Designing a nanobody against a Pseudomonas LexA DNA-binding domain

The surface this nanobody covers is mostly helical, with a nonpolar patch bordered by glutamates and a neighbouring loop that carries an aspartate. It belongs to the target, a LexA repressor DNA-binding domain-containing protein from Pseudomonas. All structures and binding effects described here are computed, not measured.

Target sequence: MQMQTKNELTPVQAETLAFIAEYRKKNGYSATVAEMAKAADVNGNAISGRITTMIKKGAITKTPGIARSIRPVLR

Starting nanobody: DVQLVESGGGLVQPGGSLRLSCAASGFTVNDYSMGWFRQAPGKEREFIGAIRRGSGSPYYAISERGRFTISRDNSKNTLYLQMNSLRPEDTAVYYCAARPRNIIFIRYPGFWDYWGQGTLVTVSS

In silico complex, binder last:
């Protein structure tokens, strides 16, 4: 069981944040959910659910309806 | 310095077997996530399988399940790929890769930090 504070990421979420940031650095644009799912060898629902939770935790954001808009929250 | 050196490639007939080795230096193989990829001419690198850092359990791409086995020998600091029932479509350069962290995005080559030079496997009559 992973005990977490409201804003701490689980190890899986932390690796997903790293991927989101590294993909943007390498490519100059955000990864899609489909690209993340392929890279992690899971279906898109697993990634979408994780993205939703990470947004609620304040780690990432996206612009509804805009492709390739998933990105780290900068402070 | 982290180095990975693959060996064991060569020419093999269809239906044959090969065992590839990836000798590691500069780190202990159990401390890194390690994996195998391959690349046929004109194709993207294709993930085969991996062992996560500290794990004894390999993870495989679904398409490779049952023919390929990944293992790790900590005493020799070496990662292995046992390939059985080889087919002409298995002809490729085989690469060993490593990352000092947990690896979730396992099929994405850009998330792997270190690579060997590759060893050529040719499956042909």
């Amino acid at each position: 069981m992973q005990m977490q504070t409201k804003n701490e990421l689980t190890p899986v979420q932390a690796e997903t944040l790293a991927f989101i940031a590294e993909y943007r650095k390498k490519n100059g644009y955000s990864a899609t959910v489909a690209e993340m799912a392929k890279a992690a060898d899971v279906n898109g629902n697993a990634i979408s659910g994780r993205i939703t939770t990470m947004i609620k935790k304040g780690a990432i954001t996206k612009t509804p309806g805009i492709a390739r808009s998933i990105r780290p929250v900068l402070r | 310095d982290v180095q990975l050196v693959e060996s064991g490639g060569g020419l093999v007939q269809p239906g044959g077997s090969l065992r590839l080795s990836c000798a590691a230096s500069g780190f202990t193989v159990n401390d890194y996530s390690m994996g195998w990829f391959r690349q046929a001419p004109g194709k993207e690198r294709e993930f085969i399988g991996a062992i996560r850092r500290g794990s004894g359990s390999p993870y495989y791409a679904i398409s490779e399940r049952g023919r390929f086995t990944i293992s790790r020998d900590n005493s020799k600091n070496t990662l292995y790929l046992q390939m059985n029932s080889l087919r002409p479509e298995d002809t490729a350069v085989y690469y060993c890769a490593a990352r000092p962290r947990n690896i979730i995005f396992i099929r994405y080559p850009g998330f792997w930090d270190y690579w060997g030079q590759g060893t050529l496997v040719t499956v042909s009559s």

Residues are numbered sequentially along each chain, not by an antibody scheme. At the start, the binder's third binding loop, CDR3, lays Phe105, Tyr108 and Phe111 around target Phe19, while its backbone hydrogen-bonds to target Ala39. Each design alters the best binder so far, called the incumbent, and its substitutions carry forward only if it improves on that incumbent.

Design 1. Does Phe105Tyr make this nanobody a better binder?

Result: Yes, it is predicted to, and this design becomes the incumbent. The ring still rests against target Glu15, Thr16, Phe19, Ala39 and Ala40, though no longer Met36. Its new hydroxyl hydrogen-bonds to target Thr16 and Arg50, and its backbone to Glu15. Tyrosine probably suits a site with nonpolar walls and polar partners within reach.

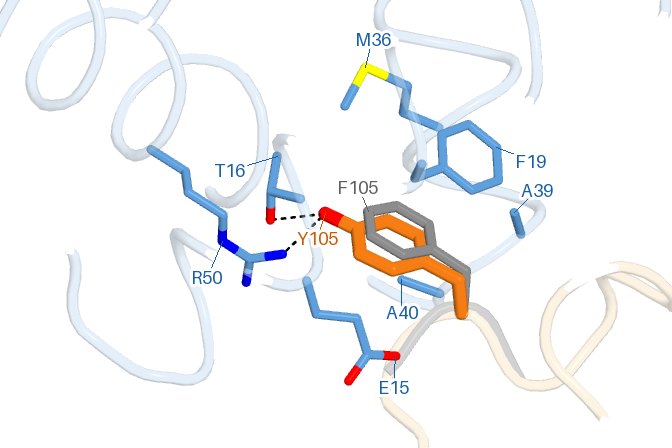
Phe105Tyr, with the old side chain gray, the new one orange, and target residues including Thr16, Phe19 and Arg50 blue. Only one of the repeated predictions is pictured each time, with dashes for its possible hydrogen bonds; only those that persist from model to model count as bonds in the text.

Design 2. What impact do Ile104Ala and Phe111Glu have on binding strength?

Result: Predicted binding strength decreases sharply. In the incumbent, Ile104 touches target Val12 and Glu15, and Phe111 covers target Glu15, Ala18 and Phe19. The variant cannot be placed reliably, but lost nonpolar surface and a negative charge near target glutamates are both plausible costs.

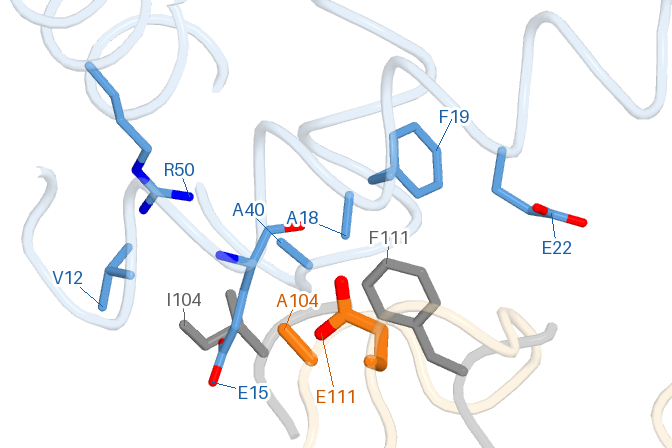
Ile104Ala and Phe111Glu, with target Val12, Glu15, Phe19 and Glu22.

Design 3. With Ile103Leu and Tyr105Phe, would the complex be more or less stable?

Result: Less stable, by prediction. Binder Ile103 only grazes target Glu15, whereas reverting Tyr105 removes the hydroxyl that bonds to target Thr16 and Arg50. Without a dependable structure for the variant, either substitution could be responsible.

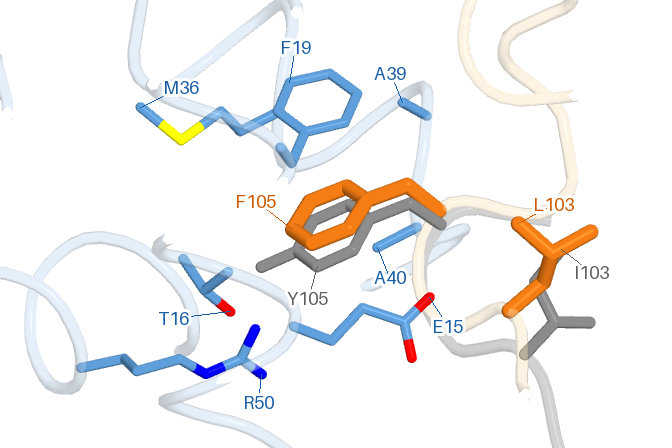
Ile103Leu and Tyr105Phe, with target Glu15, Thr16 and Arg50.

Design 4. Do Ile104His and Phe111Lys make a better binder?

Result: No, a much worse one is predicted. Polar side chains replace the nonpolar ones that lie on target Val12, Ala18 and Phe19. The new contacts are uncertain, but this patch seems to prefer hydrophobic partners, even to a lysine whose charge might suit the nearby glutamates.

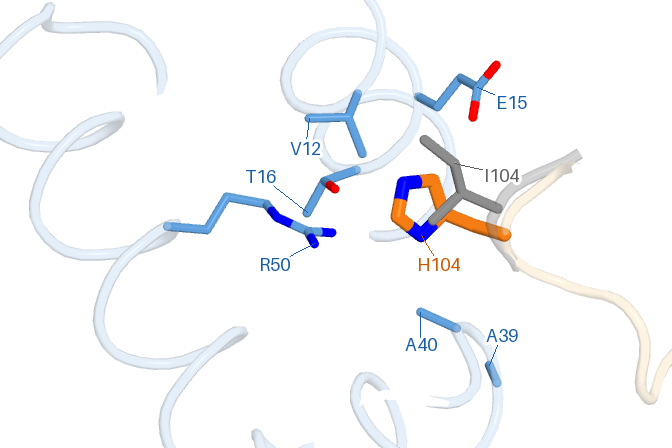
Ile104His, with target Val12, Glu15 and Thr16.

Design 5. How do Ile104Val and Arg107Ala affect binding strength?

Result: Predicted binding strength increases greatly, and both join Tyr105 in the new incumbent. Val104 keeps the contacts with target Val12 and Glu15. Ala107 gives up arginine's salt bridge to target Asp41 and its contacts with Lys38, but retains the backbone hydrogen bond to Ala39.

Meanwhile, binder Tyr59 in CDR2 gains a hydrogen bond to the backbone of target Asp41, and framework Ile62 settles against that aspartate, bonding to it through its own backbone. Removing the long arginine may let the target loop approach the nanobody's body, although neither substitution is tested alone.

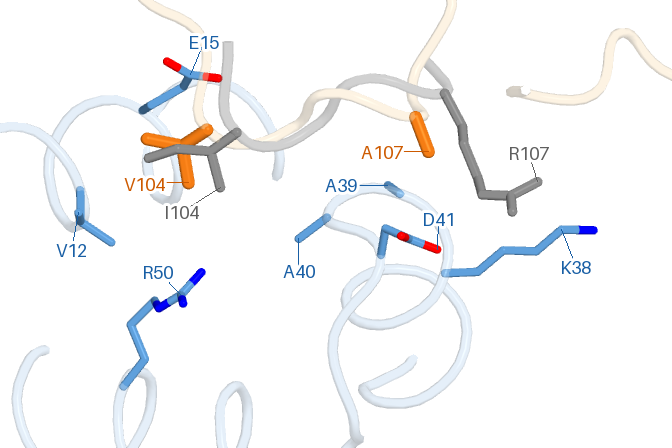
Ile104Val and Arg107Ala, with target Val12, Glu15, Ala39 and Asp41.

Design 6. If Phe111Leu goes into the binder, is the complex more or less stable?

Result: The modelled complex is less stable. Leucine still meets target Phe19 and Glu22 but misses Glu15 and Ala18, and binder Tyr108 loses its hydrogen bond to Glu22. The broad ring apparently covers more of this helix than leucine can.

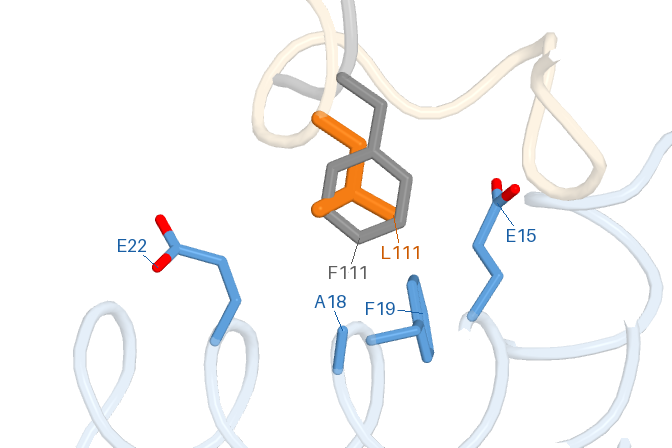
Phe111Leu, with target Glu15, Ala18, Phe19 and Glu22.

Design 7. Do Gly56Ser and Ile103Leu improve the binder?

Result: No, it is predicted to be worse. Binder position 56 makes no lasting target contact with either side chain, and position 103 just brushes target Glu15 before and after. The contacts do not explain the decline.

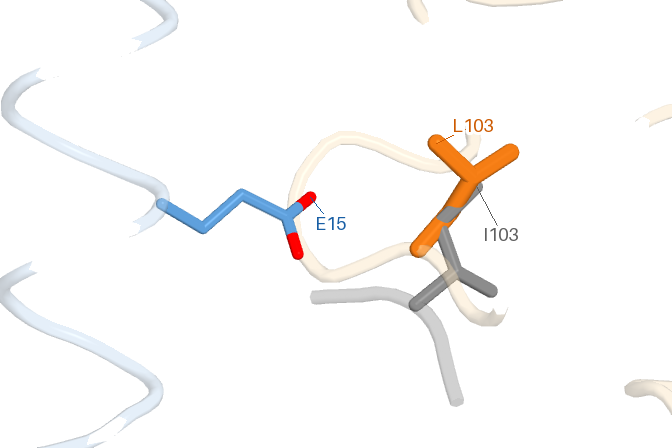
Ile103Leu, with target Glu15.

Design 8. What do Ile103Leu and Phe111Leu together do to binding strength?

Result: Computed binding strength falls steeply. Leu111 again misses target Glu15 and Ala18. Binder Tyr108 picks up target Tyr23 but loses its hold on Glu22 and its backbone bond to Ala39. The drop exceeds that for Phe111Leu alone, suggesting that Leu103 adds a cost despite hardly touching the target.

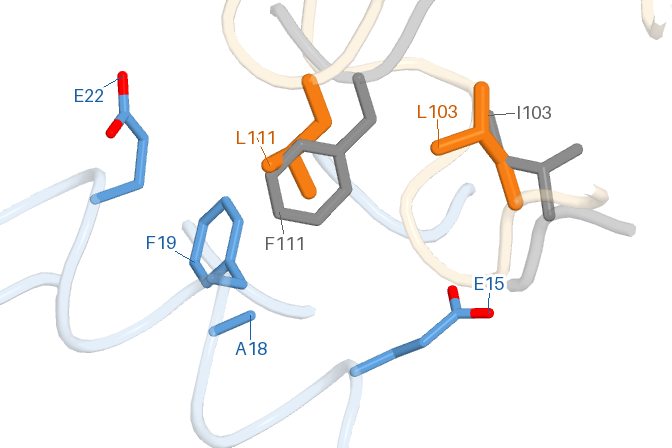
Ile103Leu and Phe111Leu, with target Glu15, Ala18, Phe19 and Glu22.

Design 9. Would Phe111Ile leave the complex more or less stable?

Result: Much less stable, as modelled. The ring's packing dwindles to a glancing contact with target Glu22. Binder Tyr108 trades Glu22 for target Tyr23, and binder Tyr105 loses its backbone bond to target Glu15. A side chain branched close to the backbone seems a poor substitute for a flat ring, however hydrophobic it is.

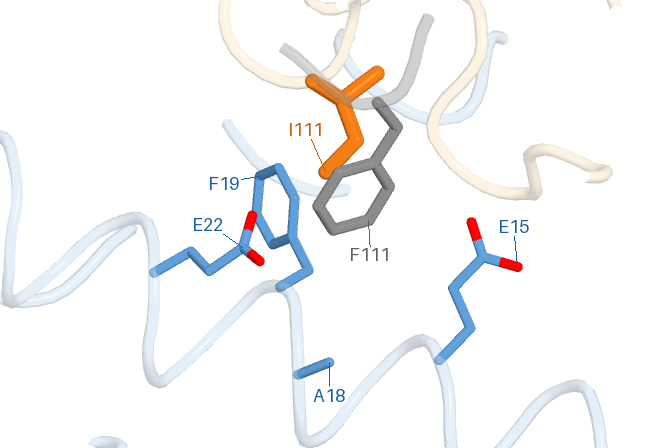
Phe111Ile, with target Glu15, Ala18, Phe19 and Glu22.

Design 10. Does Arg99Asp make the nanobody a better binder?

Result: No, the prediction is a worse one. Binder Arg99, paired with target Glu22 at the start, forms a salt bridge with target Glu15 in the incumbent. Aspartate makes no consistent contact, presumably because it is short and shares the charge of this acidic stretch.

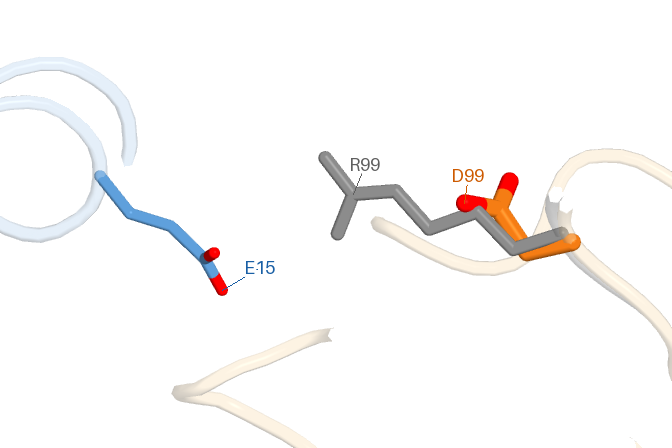
Arg99Asp, with target Glu15.

Design 11. What is the impact of Ile103Asn on binding strength?

Result: A large decrease is predicted. Either side chain only skims target Glu15, yet binder Tyr105 loses its backbone bond to that residue, and binder Tyr108 lets go of target Glu22. Isoleucine may support the loop shape that positions these neighbours.

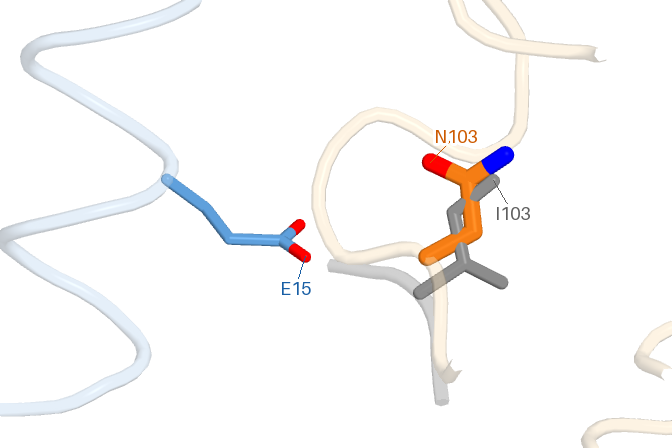
Ile103Asn, with target Glu15.

Design 12. With Tyr105Phe and Ala107Arg, is the complex more or less stable?

Result: It is predicted to be far less stable. Phe105 regains target Met36 but cannot hydrogen-bond to Thr16 and Arg50. Arg107 restores the salt bridge to target Asp41, while the contacts that binder Tyr59 and Ile62 gain in design 5 disappear. Both reversions may contribute, and an added salt bridge evidently does not guarantee a gain.

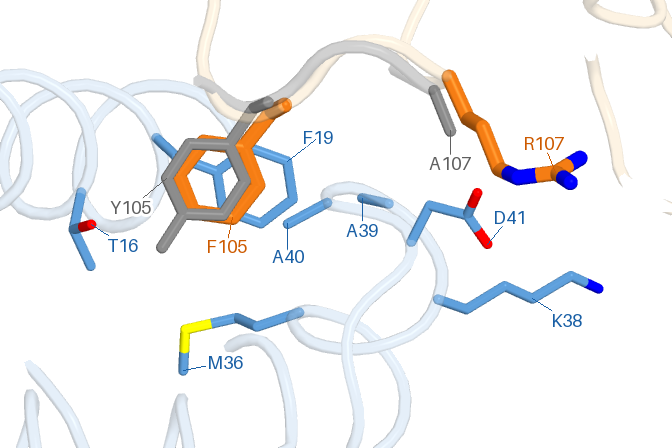
Tyr105Phe and Ala107Arg, with target Thr16, Met36, Ala39 and Asp41.

Design 13. Do Ala107Leu and Tyr108Ile yield a better binder?

Result: No, a far worse one by prediction. The incumbent's Ala107 sits against target Ala39, and its Tyr108 lies on target Phe19, Glu22 and Ala39, hydrogen-bonding to Glu22. No trustworthy arrangement emerges for the variant, so crowding at 107 and loss of the ring and hydroxyl at 108 remain possible explanations.

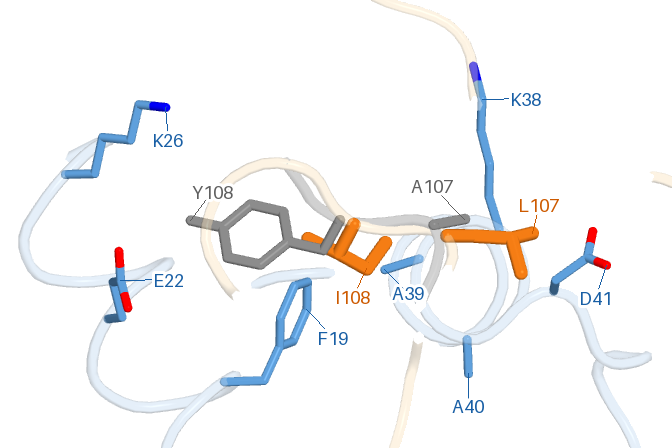
Ala107Leu and Tyr108Ile overlaid on the incumbent's pose, with target Phe19, Glu22, Ala39 and Asp41.

Design 14. How does binding strength respond to Tyr105Leu and Tyr108Val?

Result: Predicted strength drops greatly. Both tyrosines press on target Phe19, and these smaller aliphatic side chains cannot supply their hydrogen bonds to target Thr16, Arg50 and Glu22. That loss is a likely cause, though the variant's placement is unresolved.

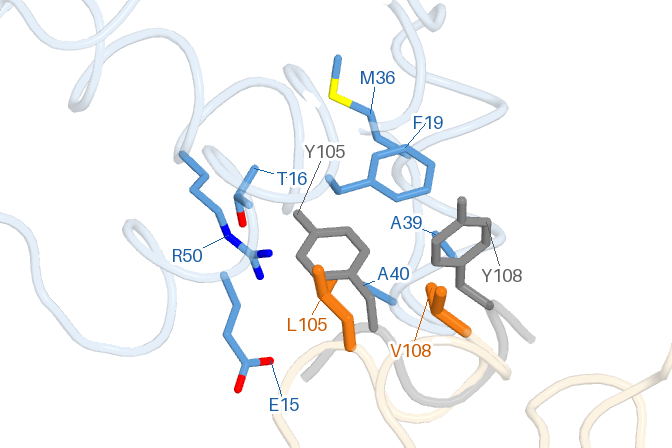
Tyr105Leu and Tyr108Val, with target Thr16, Phe19, Ala39 and Arg50.

Design 15. Would Ala107Phe make the complex more or less stable?

Result: Much less stable, the computation suggests. Alanine fits against target Ala39 where the two backbones hydrogen-bond. The variant has no well-defined binding arrangement, but a bulky ring probably obstructs this close approach, consistent with the designs carrying arginine or leucine here.

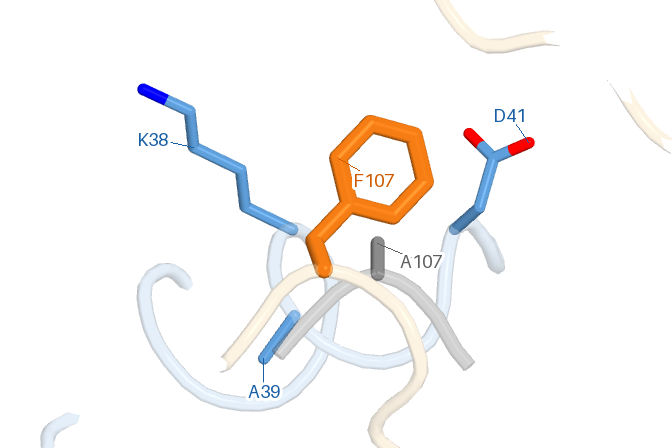
Ala107Phe, with target Lys38, Ala39 and Asp41.

Design 16. Does Ile106Leu improve the binder?

Result: No, it is predicted to be much worse. The backbone hydrogen bond from binder position 106 to target Ala39 fades to a faint touch. Binder Tyr108 also loses Ala39, and binder Tyr105 loses its backbone bond to target Glu15. Isoleucine's branching near the backbone may hold this segment in the shape needed for pairing.

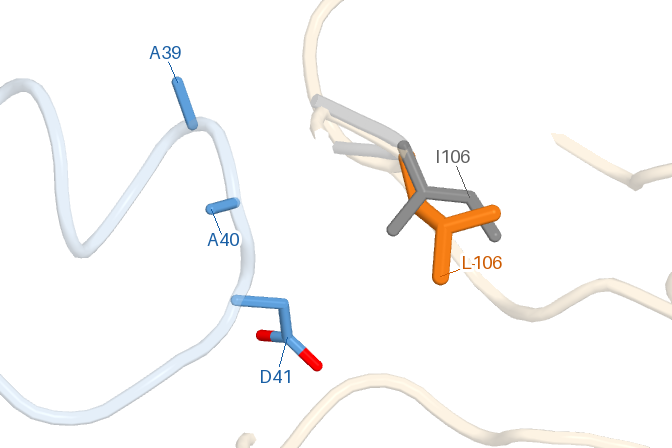
Ile106Leu, with target Ala39, Ala40 and Asp41.

Design 17. What effect do Tyr105Glu and Tyr108Phe have on binding strength?

Result: Expected binding strength decreases sharply. Glutamate brings a charge to the ring's site beside target Phe19 and Glu15, while Phe108 lacks the hydroxyl for bonding to target Glu22. Either could hurt, and the modelled complex is too uncertain to show new contacts.

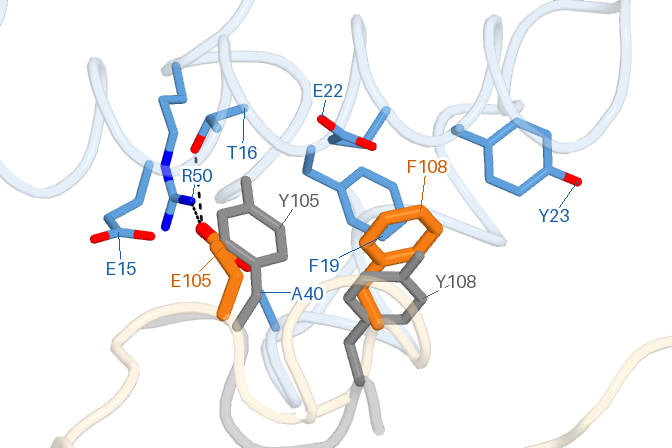
Tyr105Glu and Tyr108Phe, with target Glu15, Phe19, Glu22 and Arg50.

Design 18. If Phe111Val goes in, is the complex more or less stable?

Result: Far less stable in the prediction. Valine scarcely reaches target Phe19 and loses the ring's other contacts. Binder Tyr108 gains target Tyr23, but its hydrogen bond to Glu22 goes, as does the backbone bond from binder Tyr105 to target Glu15. As with leucine and isoleucine, losing the ring appears to unsettle its neighbours.

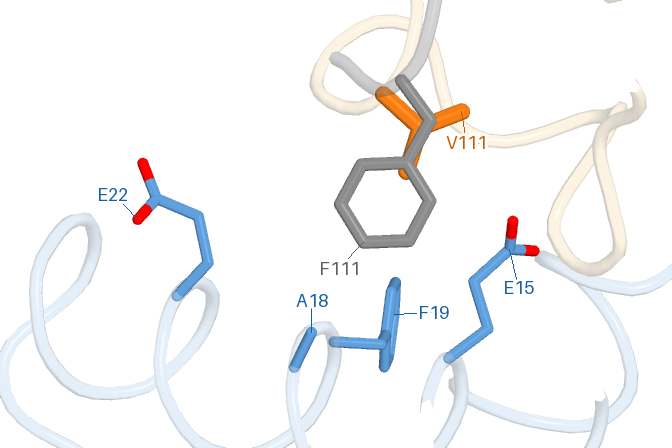
Phe111Val, with target Glu15, Ala18, Phe19 and Glu22.

Design 19. Do Tyr59Lys and Tyr105Phe make a better binder?

Result: No, predicted binding is about the same, so the incumbent stays. Lys59 replaces a hydrogen bond to target Asp41 with a salt bridge, and binder Phe47 now touches that aspartate. Phe105 gains target Met36 but loses the bonds to Thr16 and Arg50. Binder Ile106 also loses its bond to target Ala39, and binder Phe111 its contact with target Glu22. Gains around the aspartate may offset these losses, but Lys59 is untested alone.

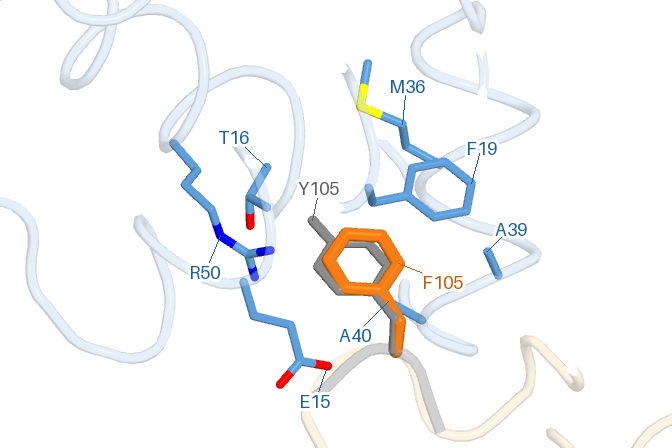
Tyr105Phe, with target Thr16, Phe19, Met36 and Arg50.

The best overall is design 5, which carries Ile104Val, Phe105Tyr and Arg107Ala. It is predicted to bind far better than the starting nanobody, with moderate confidence in its modelled interface.

Final nanobody: DVQLVESGGGLVQPGGSLRLSCAASGFTVNDYSMGWFRQAPGKEREFIGAIRRGSGSPYYAISERGRFTISRDNSKNTLYLQMNSLRPEDTAVYYCAARPRNIVYIAYPGFWDYWGQGTLVTVSS

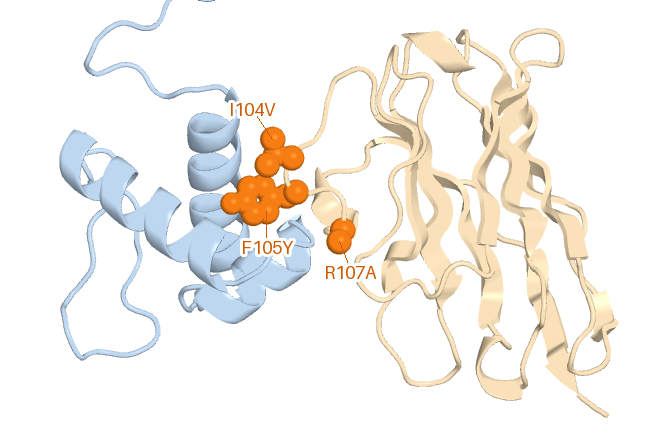
The whole final complex, with the target pale blue, the binder pale orange, and side chains that differ from the start as orange spheres.

Against this target, the predictions favor a cluster of aromatic rings around its Phe19. On the binder, that means tyrosine at 105 to reach target Thr16 and Arg50, and phenylalanine at 111 to span the helix from target Glu15 to Glu22. Tyrosine at 108 and a branched nonpolar residue at 104 also appear suitable, although both positions are varied only alongside others.

They also favor close backbone pairing with target Ala39, with isoleucine at binder position 106 and a small residue, alanine, at 107. Around this core, binder Tyr59 and Ile62 hold target Asp41, binder Arg99 supplies a positive charge for target Glu15, and binder Ile103 seems to support the loop. The changes they disfavor are bulk at 107, aliphatic replacements at 111, a negative charge at 99, asparagine at 103 and probably charges within the aromatic cluster. Even swapping isoleucine for leucine is best avoided at 106, and apparently at 103 too.